# Shaping a minibinder against a DUF2007 protein

The target was a DUF2007 domain-containing protein from Hyphomicrobium sp., possibly a single domain of it: MRELIVTNDPVLISYAEALLKDQGIEAVVFDRNISLMEGSIGAFPRRLVVPGELWPKAAEILKHAGLGDWVAGNASK

The starting binder had 94 residues: SLSIEKQIKILKNLRKELPENMEKEMKELEEKAEEAIEELERQTAGLSPEEREEKLRELFGRIEYMENEIRENYEESLKKIEELIKELEEELNQ

Predicted structure:
């Protein structure tokens, strides 16, 4: 499994997941856990991951939909 | 292929789901808050009233922070989805 998007933006994650599902790719989302213990307040971003063999196709779909700047490993243009 | 019309449909469906998703997160927080309060009461049973009050105040501060974060995320999500729909609808009409 390879990270496709890492963000604290739940809309970006949900939108990317829906776009990929529409194109036949089932991605996995790792949500942050809610913790109320001191020092545990949600510092971990959400992650959208896909199998490594599907990553190039998934990245292209997201790029076509205008989400290319958010694809992991694509720090700039 | 993924058309602009399909992208708009997906975004509109996400917008419709936002209130339910926010309520689900708020319910999860309420459940965790109840568990945390009970655990804190057990952990502080041997402390002075002043020490226990301070720890409760800190916990409620964290609960309020998380409630506000959930509401802010919902408001930001709604705004972003509406902006994306607007941009895509403008592109469709050009």

Two binder helices lay across the site. There the target offered a helical face carrying Val11, Tyr15 and Leu19, a hydrophobic loop carrying Ile34 and Leu36, and scattered charges, including Asp9, Asp22 and Arg46. Every structure and outcome here came from prediction, and none was measured. Each step modified the baseline, meaning the best design so far.

## 1. Positions 7, 62 and 69

Changing glutamine 7 to lysine, arginine 62 to asparagine and glutamate 69 to tyrosine was predicted to weaken binding. The binder's Gln7 had hydrogen-bonded to target Tyr15, and its Arg62 to the backbone of target Leu36. Losing those bonds may have mattered, but the variant could not be placed reliably.

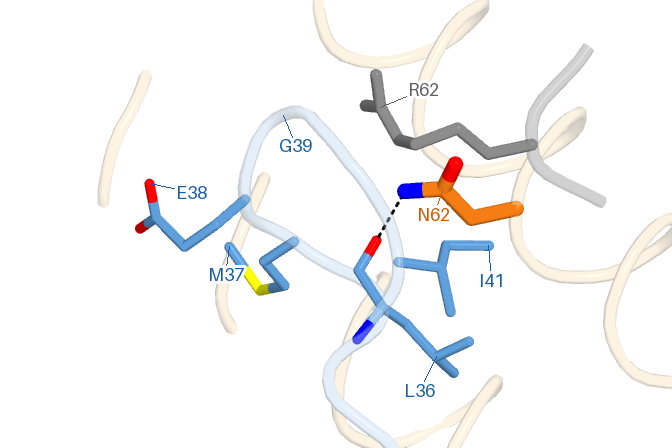
Arginine 62 to asparagine near target Leu36, Glu38 and Ile41, with the old side chain gray, the new orange and the target blue. Throughout, dashed lines are the polar contacts of just the one model drawn; a bond that most other predictions lack is treated as absent in the text.

## 2. Positions 7 and 63

With glutamine 7 to tryptophan and isoleucine 63 to methionine, the design came out far behind in the prediction. The original residues had contacted target Tyr15 and Leu36, respectively. Perhaps the replacements fitted poorly, though no dependable arrangement emerged to show it.

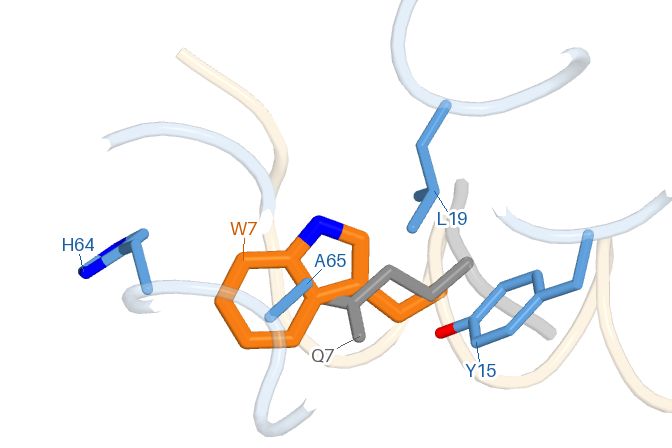
Glutamine 7 to tryptophan near target Tyr15, Leu19 and Ala65.

## 3. Positions 11, 25 and 36

Next came leucine 11 to phenylalanine, glutamate 25 to leucine and alanine 36 to valine, and the modelled interface deteriorated sharply. These changes removed a salt bridge to target Arg46 and enlarged side chains that had rested against target Tyr15 and Leu36. The binder's placement became uncertain, leaving the cause open.

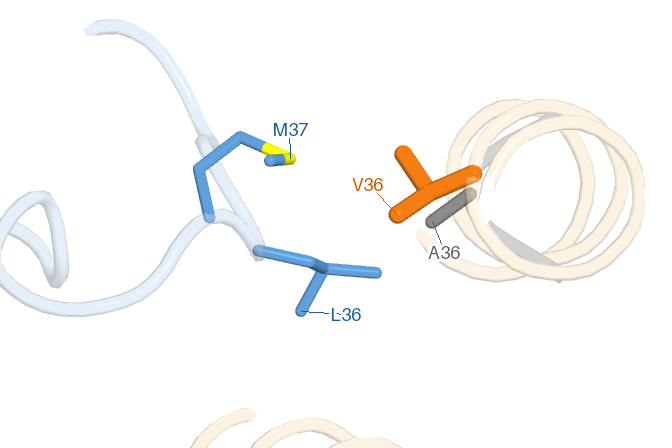
Alanine 36 to valine, overlaid on the earlier pose, near target Leu36 and Met37.

## 4. Positions 2 and 28

Leucine 2 to valine and glutamate 28 to isoleucine left predicted binding about level. Binder Val2 kept the contact with target Leu19 and added Asp22 and Gln23, while position 28 still only grazed target Ile34. The baseline stayed.

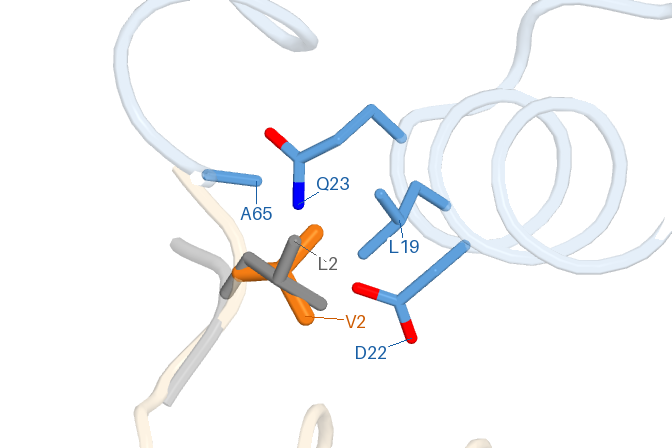
Leucine 2 to valine near target Leu19, Asp22 and Gln23.

## 5. Positions 2 and 32

A variant with leucine 2 to glutamate and lysine 32 to methionine was expected to be a weaker binder. The old residues had leaned on target Leu19 and Ile34, and the new contacts were unresolved. A carboxylate may have been unwelcome near the target's greasy Leu19 and acidic Asp22.

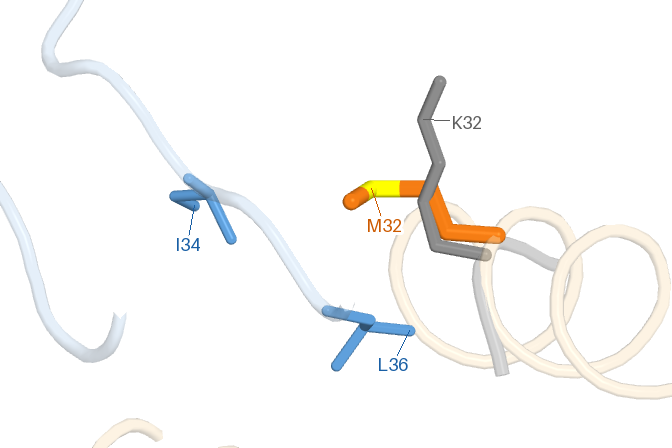
Lysine 32 to methionine near target Ile34 and Leu36.

## 6. Positions 14 and 33

Leucine 14 to methionine with alanine 33 to arginine came out behind in the prediction. Binder Leu14 had nestled against target Ser14 and Tyr15, whereas the alanine had scarcely reached target Leu36. Without a trustworthy pose, neither change could be blamed.

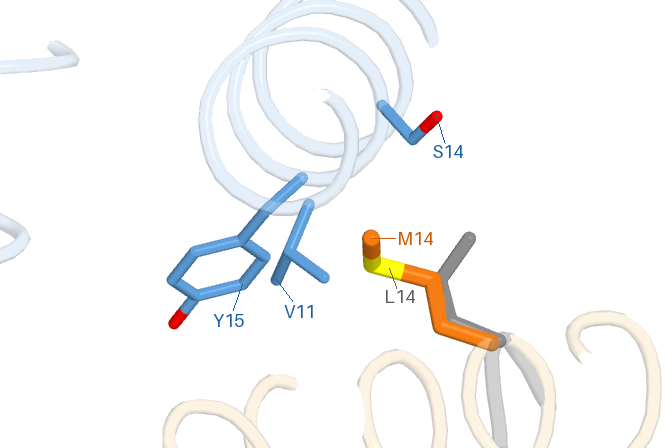
Leucine 14 to methionine, overlaid on the earlier pose, near target Val11, Ser14 and Tyr15.

## 7. Positions 14, 66 and 77

After leucine 14 to isoleucine, methionine 66 to tyrosine and serine 77 to glycine, the modelled interface improved greatly. Where methionine had only brushed the target loop, the broad tyrosine ring lay against its Ile34, Leu36 and Ala43. Binder Ile14 kept leucine's partners, and Gly77 retained little contact with target Val11.

Elsewhere, binder Glu39 and Asn73 gained contacts with target Met37 and Pro10, suggesting that the helices had resettled. No change could be credited alone, and all three entered the baseline.

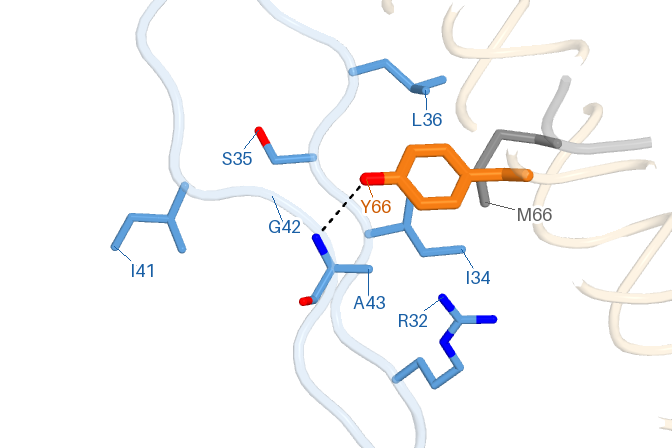
Methionine 66 to tyrosine near target Ile34, Leu36 and Ala43.

## 8. Positions 28 and 81

Changing glutamate 28 to lysine and isoleucine 81 to leucine was predicted to strengthen binding. Position 28, previously without a steady partner, formed a salt bridge with target Asp31, while position 81 stayed against target Val11. The charge reversal seemed the likelier contributor, and both changes were kept.

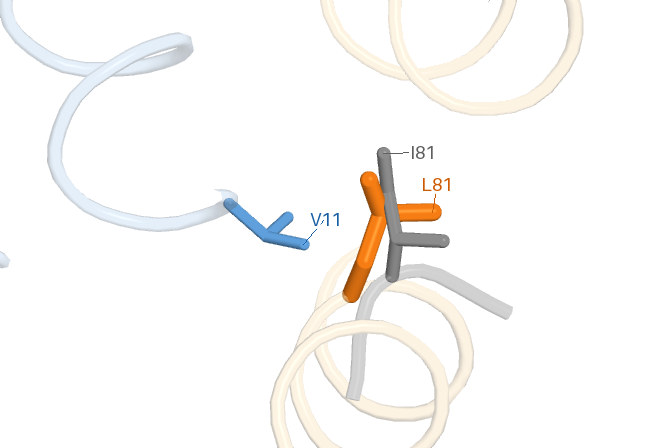
Isoleucine 81 to leucine near target Val11.

## 9. Positions 32 and 83

Lysine 32 to leucine and glutamate 83 to lysine made little predicted difference, and neither was kept. Position 32 still skimmed target Ile34 and Leu36, and position 83 had no lasting contact with either charge.

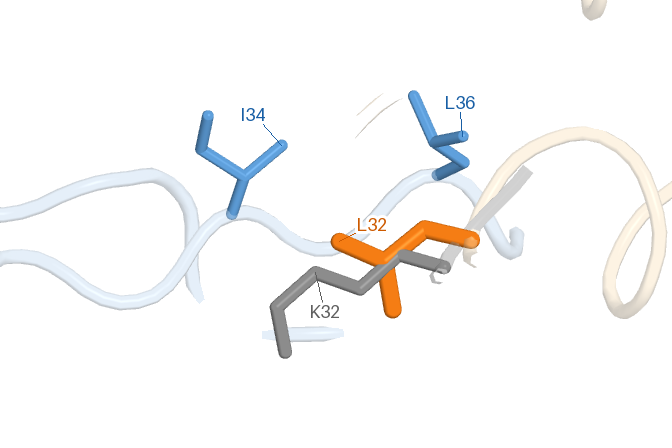
Lysine 32 to leucine near target Ile34 and Leu36.

## 10. Positions 65 and 66

Tyrosine 65 to isoleucine with tyrosine 66 to serine came out about even in the prediction, so the baseline stood. Yet position 65 lost target Ile41, and position 66 gave up its loop packing and a backbone hydrogen bond. The contacts did not explain this tolerance, which cautioned against crediting step 7 to binder Tyr66 alone.

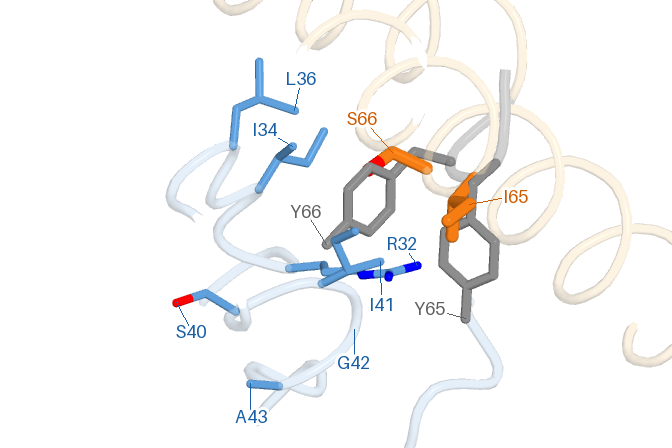
Tyrosine 65 to isoleucine and tyrosine 66 to serine near target Ile34, Leu36 and Ile41.

## 11. Positions 7, 73 and 84

Together, glutamine 7 to asparagine, asparagine 73 to glutamine and leucine 84 to alanine were predicted to weaken binding. Binder Asn7 still hydrogen-bonded to target Tyr15, and position 73 traded target Asn8 and Pro10 for hydrogen bonds to Arg32 and Arg46. The short alanine no longer reached target Tyr15, a plausible cost.

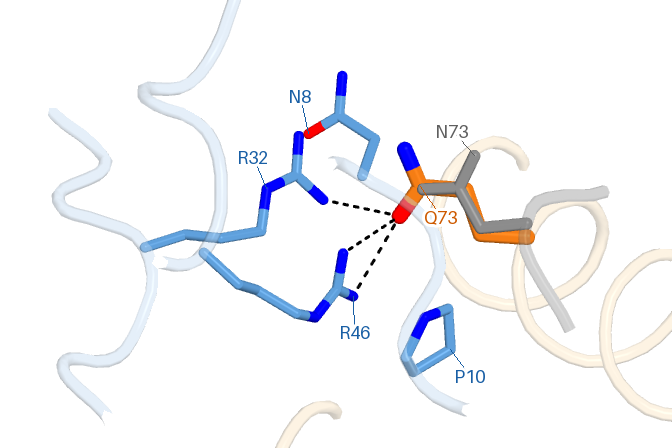
Asparagine 73 to glutamine near target Asn8, Pro10, Arg32 and Arg46.

## 12. Positions 25 and 69

With glutamate 25 to tryptophan and glutamate 69 to aspartate, the modelled interface deteriorated badly. The glutamates' salt bridges to target Arg46 and Arg32 vanished, as did binder Lys28's bridge and some packing around target Leu36. Tryptophan lay against target Asp31, Phe44 and Arg46, but that apparently could not compensate.

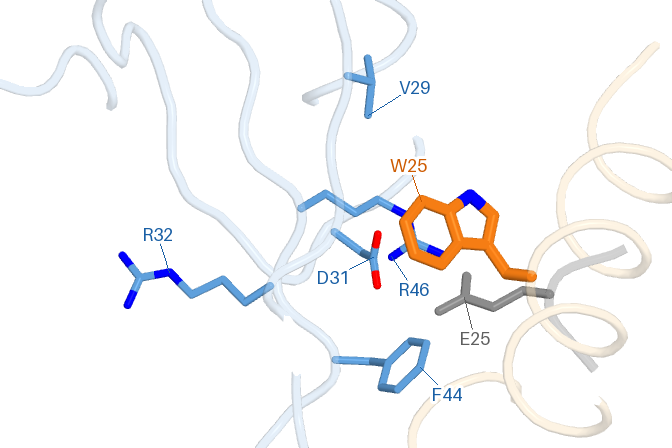
Glutamate 25 to tryptophan near target Asp31, Phe44 and Arg46.

## 13. Positions 59 and 84

Leucine 59 to phenylalanine and leucine 84 to proline were expected to give a weaker binder. Phenylalanine maintained contact with target Leu36, but proline lost target Tyr15 and may also have distorted the binder's helix, since it cannot donate a backbone hydrogen bond.

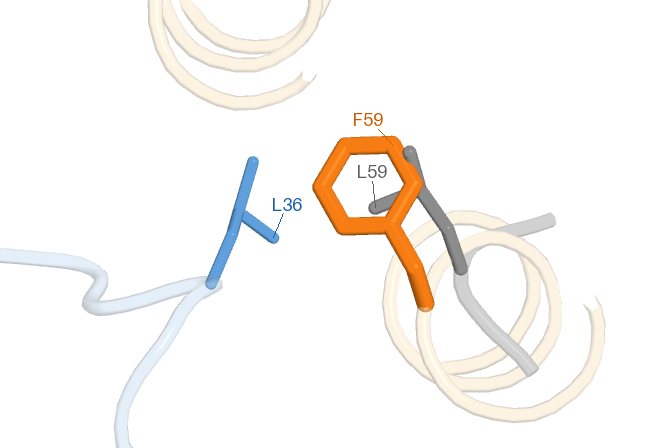
Leucine 59 to phenylalanine near target Leu36.

## 14. Positions 6 and 32

Lysine 6 to glutamate with lysine 32 to alanine came out far behind in the prediction. At position 6, a salt bridge with target Asp22 became a meeting of like charges, probably the main penalty. Position 32 remained marginal, while binder Leu59, Arg62 and Ile63 lost their packing against target Leu36.

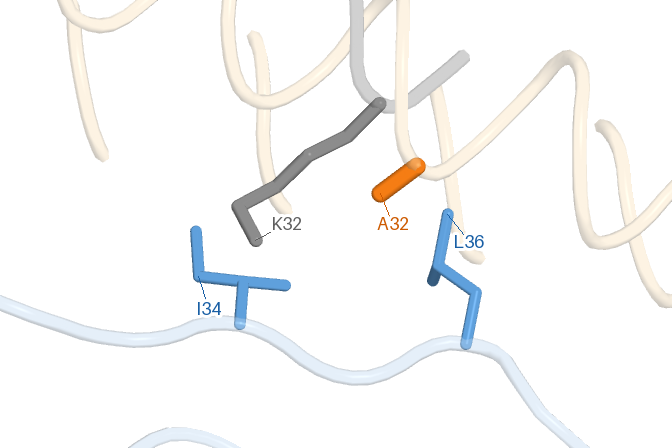
Lysine 32 to alanine near target Ile34 and Leu36.

## 15. Positions 73 and 84

Asparagine 73 to glutamine with leucine 84 to methionine came out ahead in the prediction, and both joined the baseline. The longer amide hydrogen-bonded to target Arg32 and Arg46 while still touching Asn8, and methionine stayed against target Tyr15. Step 11 had shared the glutamine, suggesting that its setback arose at position 7 or 84.

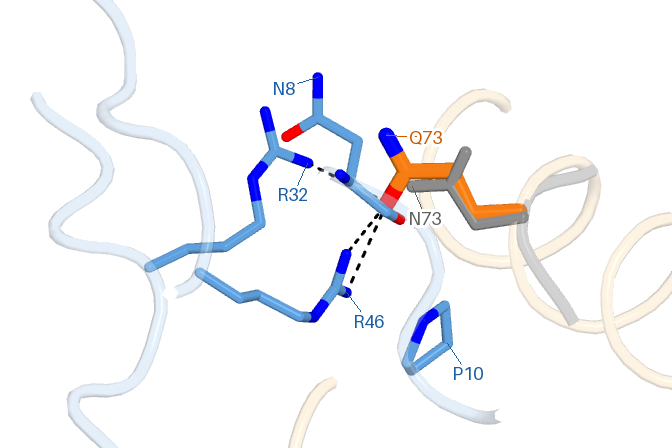
Asparagine 73 to glutamine near target Asn8, Pro10, Arg32 and Arg46.

## 16. Positions 2 and 73

After leucine 2 to isoleucine and glutamine 73 to aspartate, predicted binding hardly moved, and the baseline held. Isoleucine added contact with target Gln23, and aspartate formed salt bridges with target Arg32 and Arg46. However, binder Lys80 lost its bridge to target Asp9, possibly offsetting any gain.

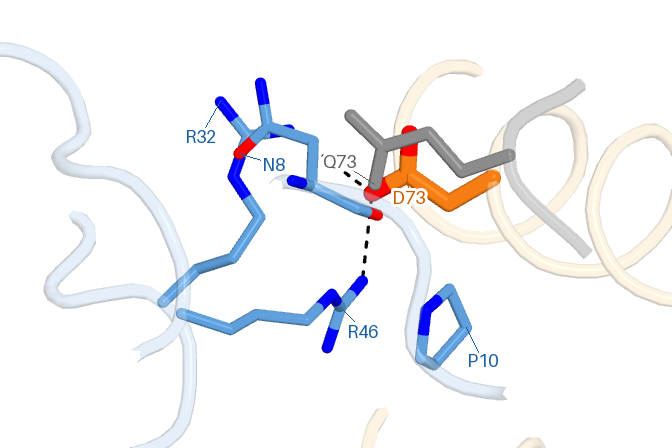
Glutamine 73 to aspartate near target Arg32 and Arg46.

## 17. Positions 2, 32 and 80

Leucine 2 to isoleucine, lysine 32 to leucine and lysine 80 to histidine roughly tied in the prediction and were not retained. Isoleucine again reached target Gln23, and leucine only grazed the target loop. Histidine replaced the salt bridge to target Asp9 with a hydrogen bond and touched target Trp70, perhaps a fair exchange.

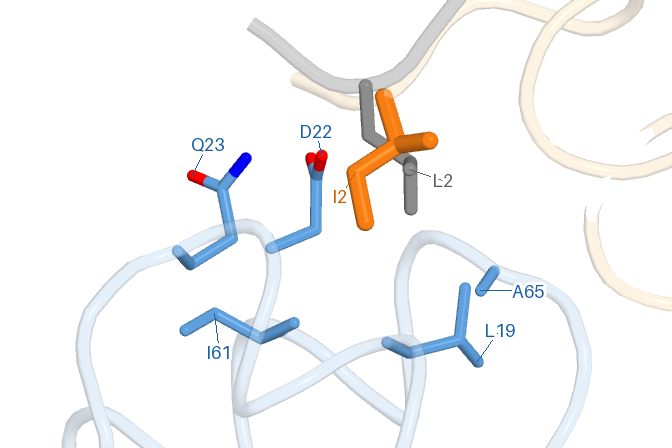
Leucine 2 to isoleucine near target Leu19, Asp22 and Gln23.

## 18. Positions 25, 36 and 39

Changing glutamate 25 to asparagine, alanine 36 to glycine and glutamate 39 to glutamine was predicted to weaken binding greatly. Target Arg46 lost both its salt bridge and its hydrogen bond from binder Gln73. Glycine gave up target Leu36 and may have loosened the helix, while position 39 stayed against target Met37.

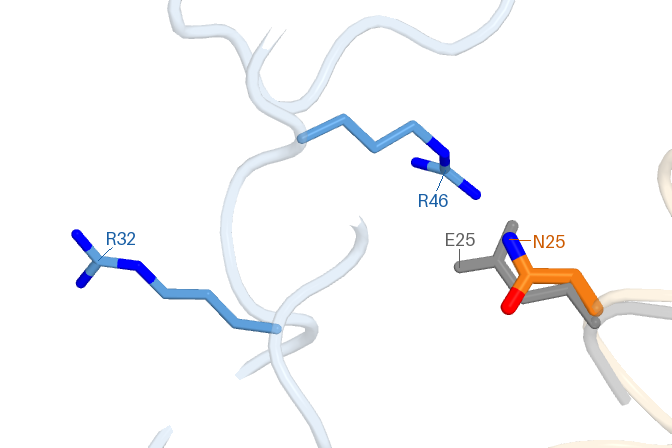
Glutamate 25 to asparagine near target Arg32 and Arg46.

## 19. Positions 47 and 73

With leucine 47 to glutamate and glutamine 73 to aspartate, the modelled interface deteriorated. Aspartate again paired with target Arg32 and Arg46, but binder Lys55 lost its bridge to target Glu38. Because aspartate had been tolerated in step 16, position 47 may have acted indirectly from its binder loop, having no steady target contact itself.

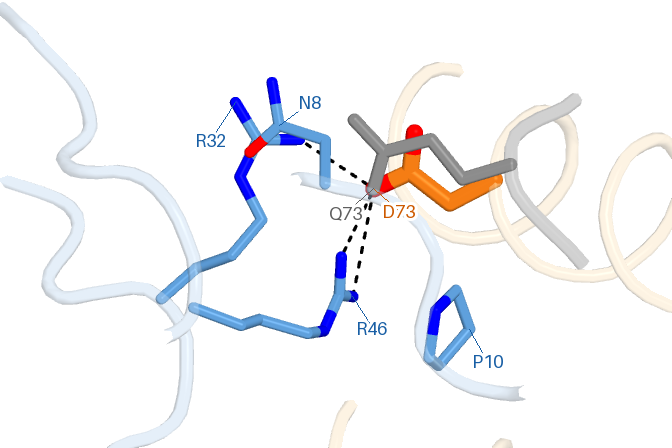
Glutamine 73 to aspartate near target Pro10, Arg32 and Arg46.

## What the predictions favored

The best design combined the changes from steps 7, 8 and 15 and was expected to be a far stronger binder than the start, with a confidently modelled interface.

Its sequence was: SLSIEKQIKILKNIRKELPENMEKEMKKLEEKAEEAIEELERQTAGLSPEEREEKLRELFGRIEYYENEIREQYEEGLKKLEEMIKELEEELNQ

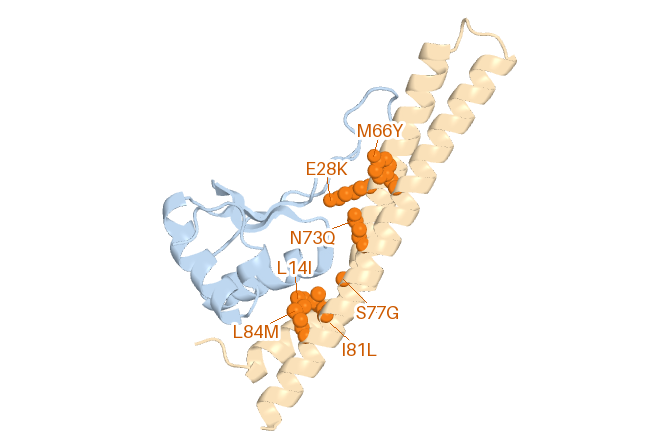
The final complex, with the target pale blue, the binder pale orange and side chains that differ from the start as orange spheres.

The predictions favored hydrophobic cover over two patches. Binder Ile10, Leu11, Ile14 and Met84 surrounded target Tyr15, with binder Gln7 supplying a hydrogen bond, while binder Leu18 and Leu81 covered target Val11. Binder Leu29, Ala36, Leu59, Arg62, Ile63 and Tyr66 gathered around target Leu36, although the tyrosine appeared replaceable.

They also favored complementary polar groups: lysines at binder positions 6 and 28 facing target Asp22 and Asp31, glutamates at 25 and 69 facing target Arg46 and Arg32, and glutamine at 73 reaching both arginines.

They argued against removing binder Glu25, putting an acid opposite target Asp22, or placing alanine or proline at binder position 84. Each of these came with other changes, so the warnings remained inferences, but every variant lacking Glu25 fell far behind in the prediction.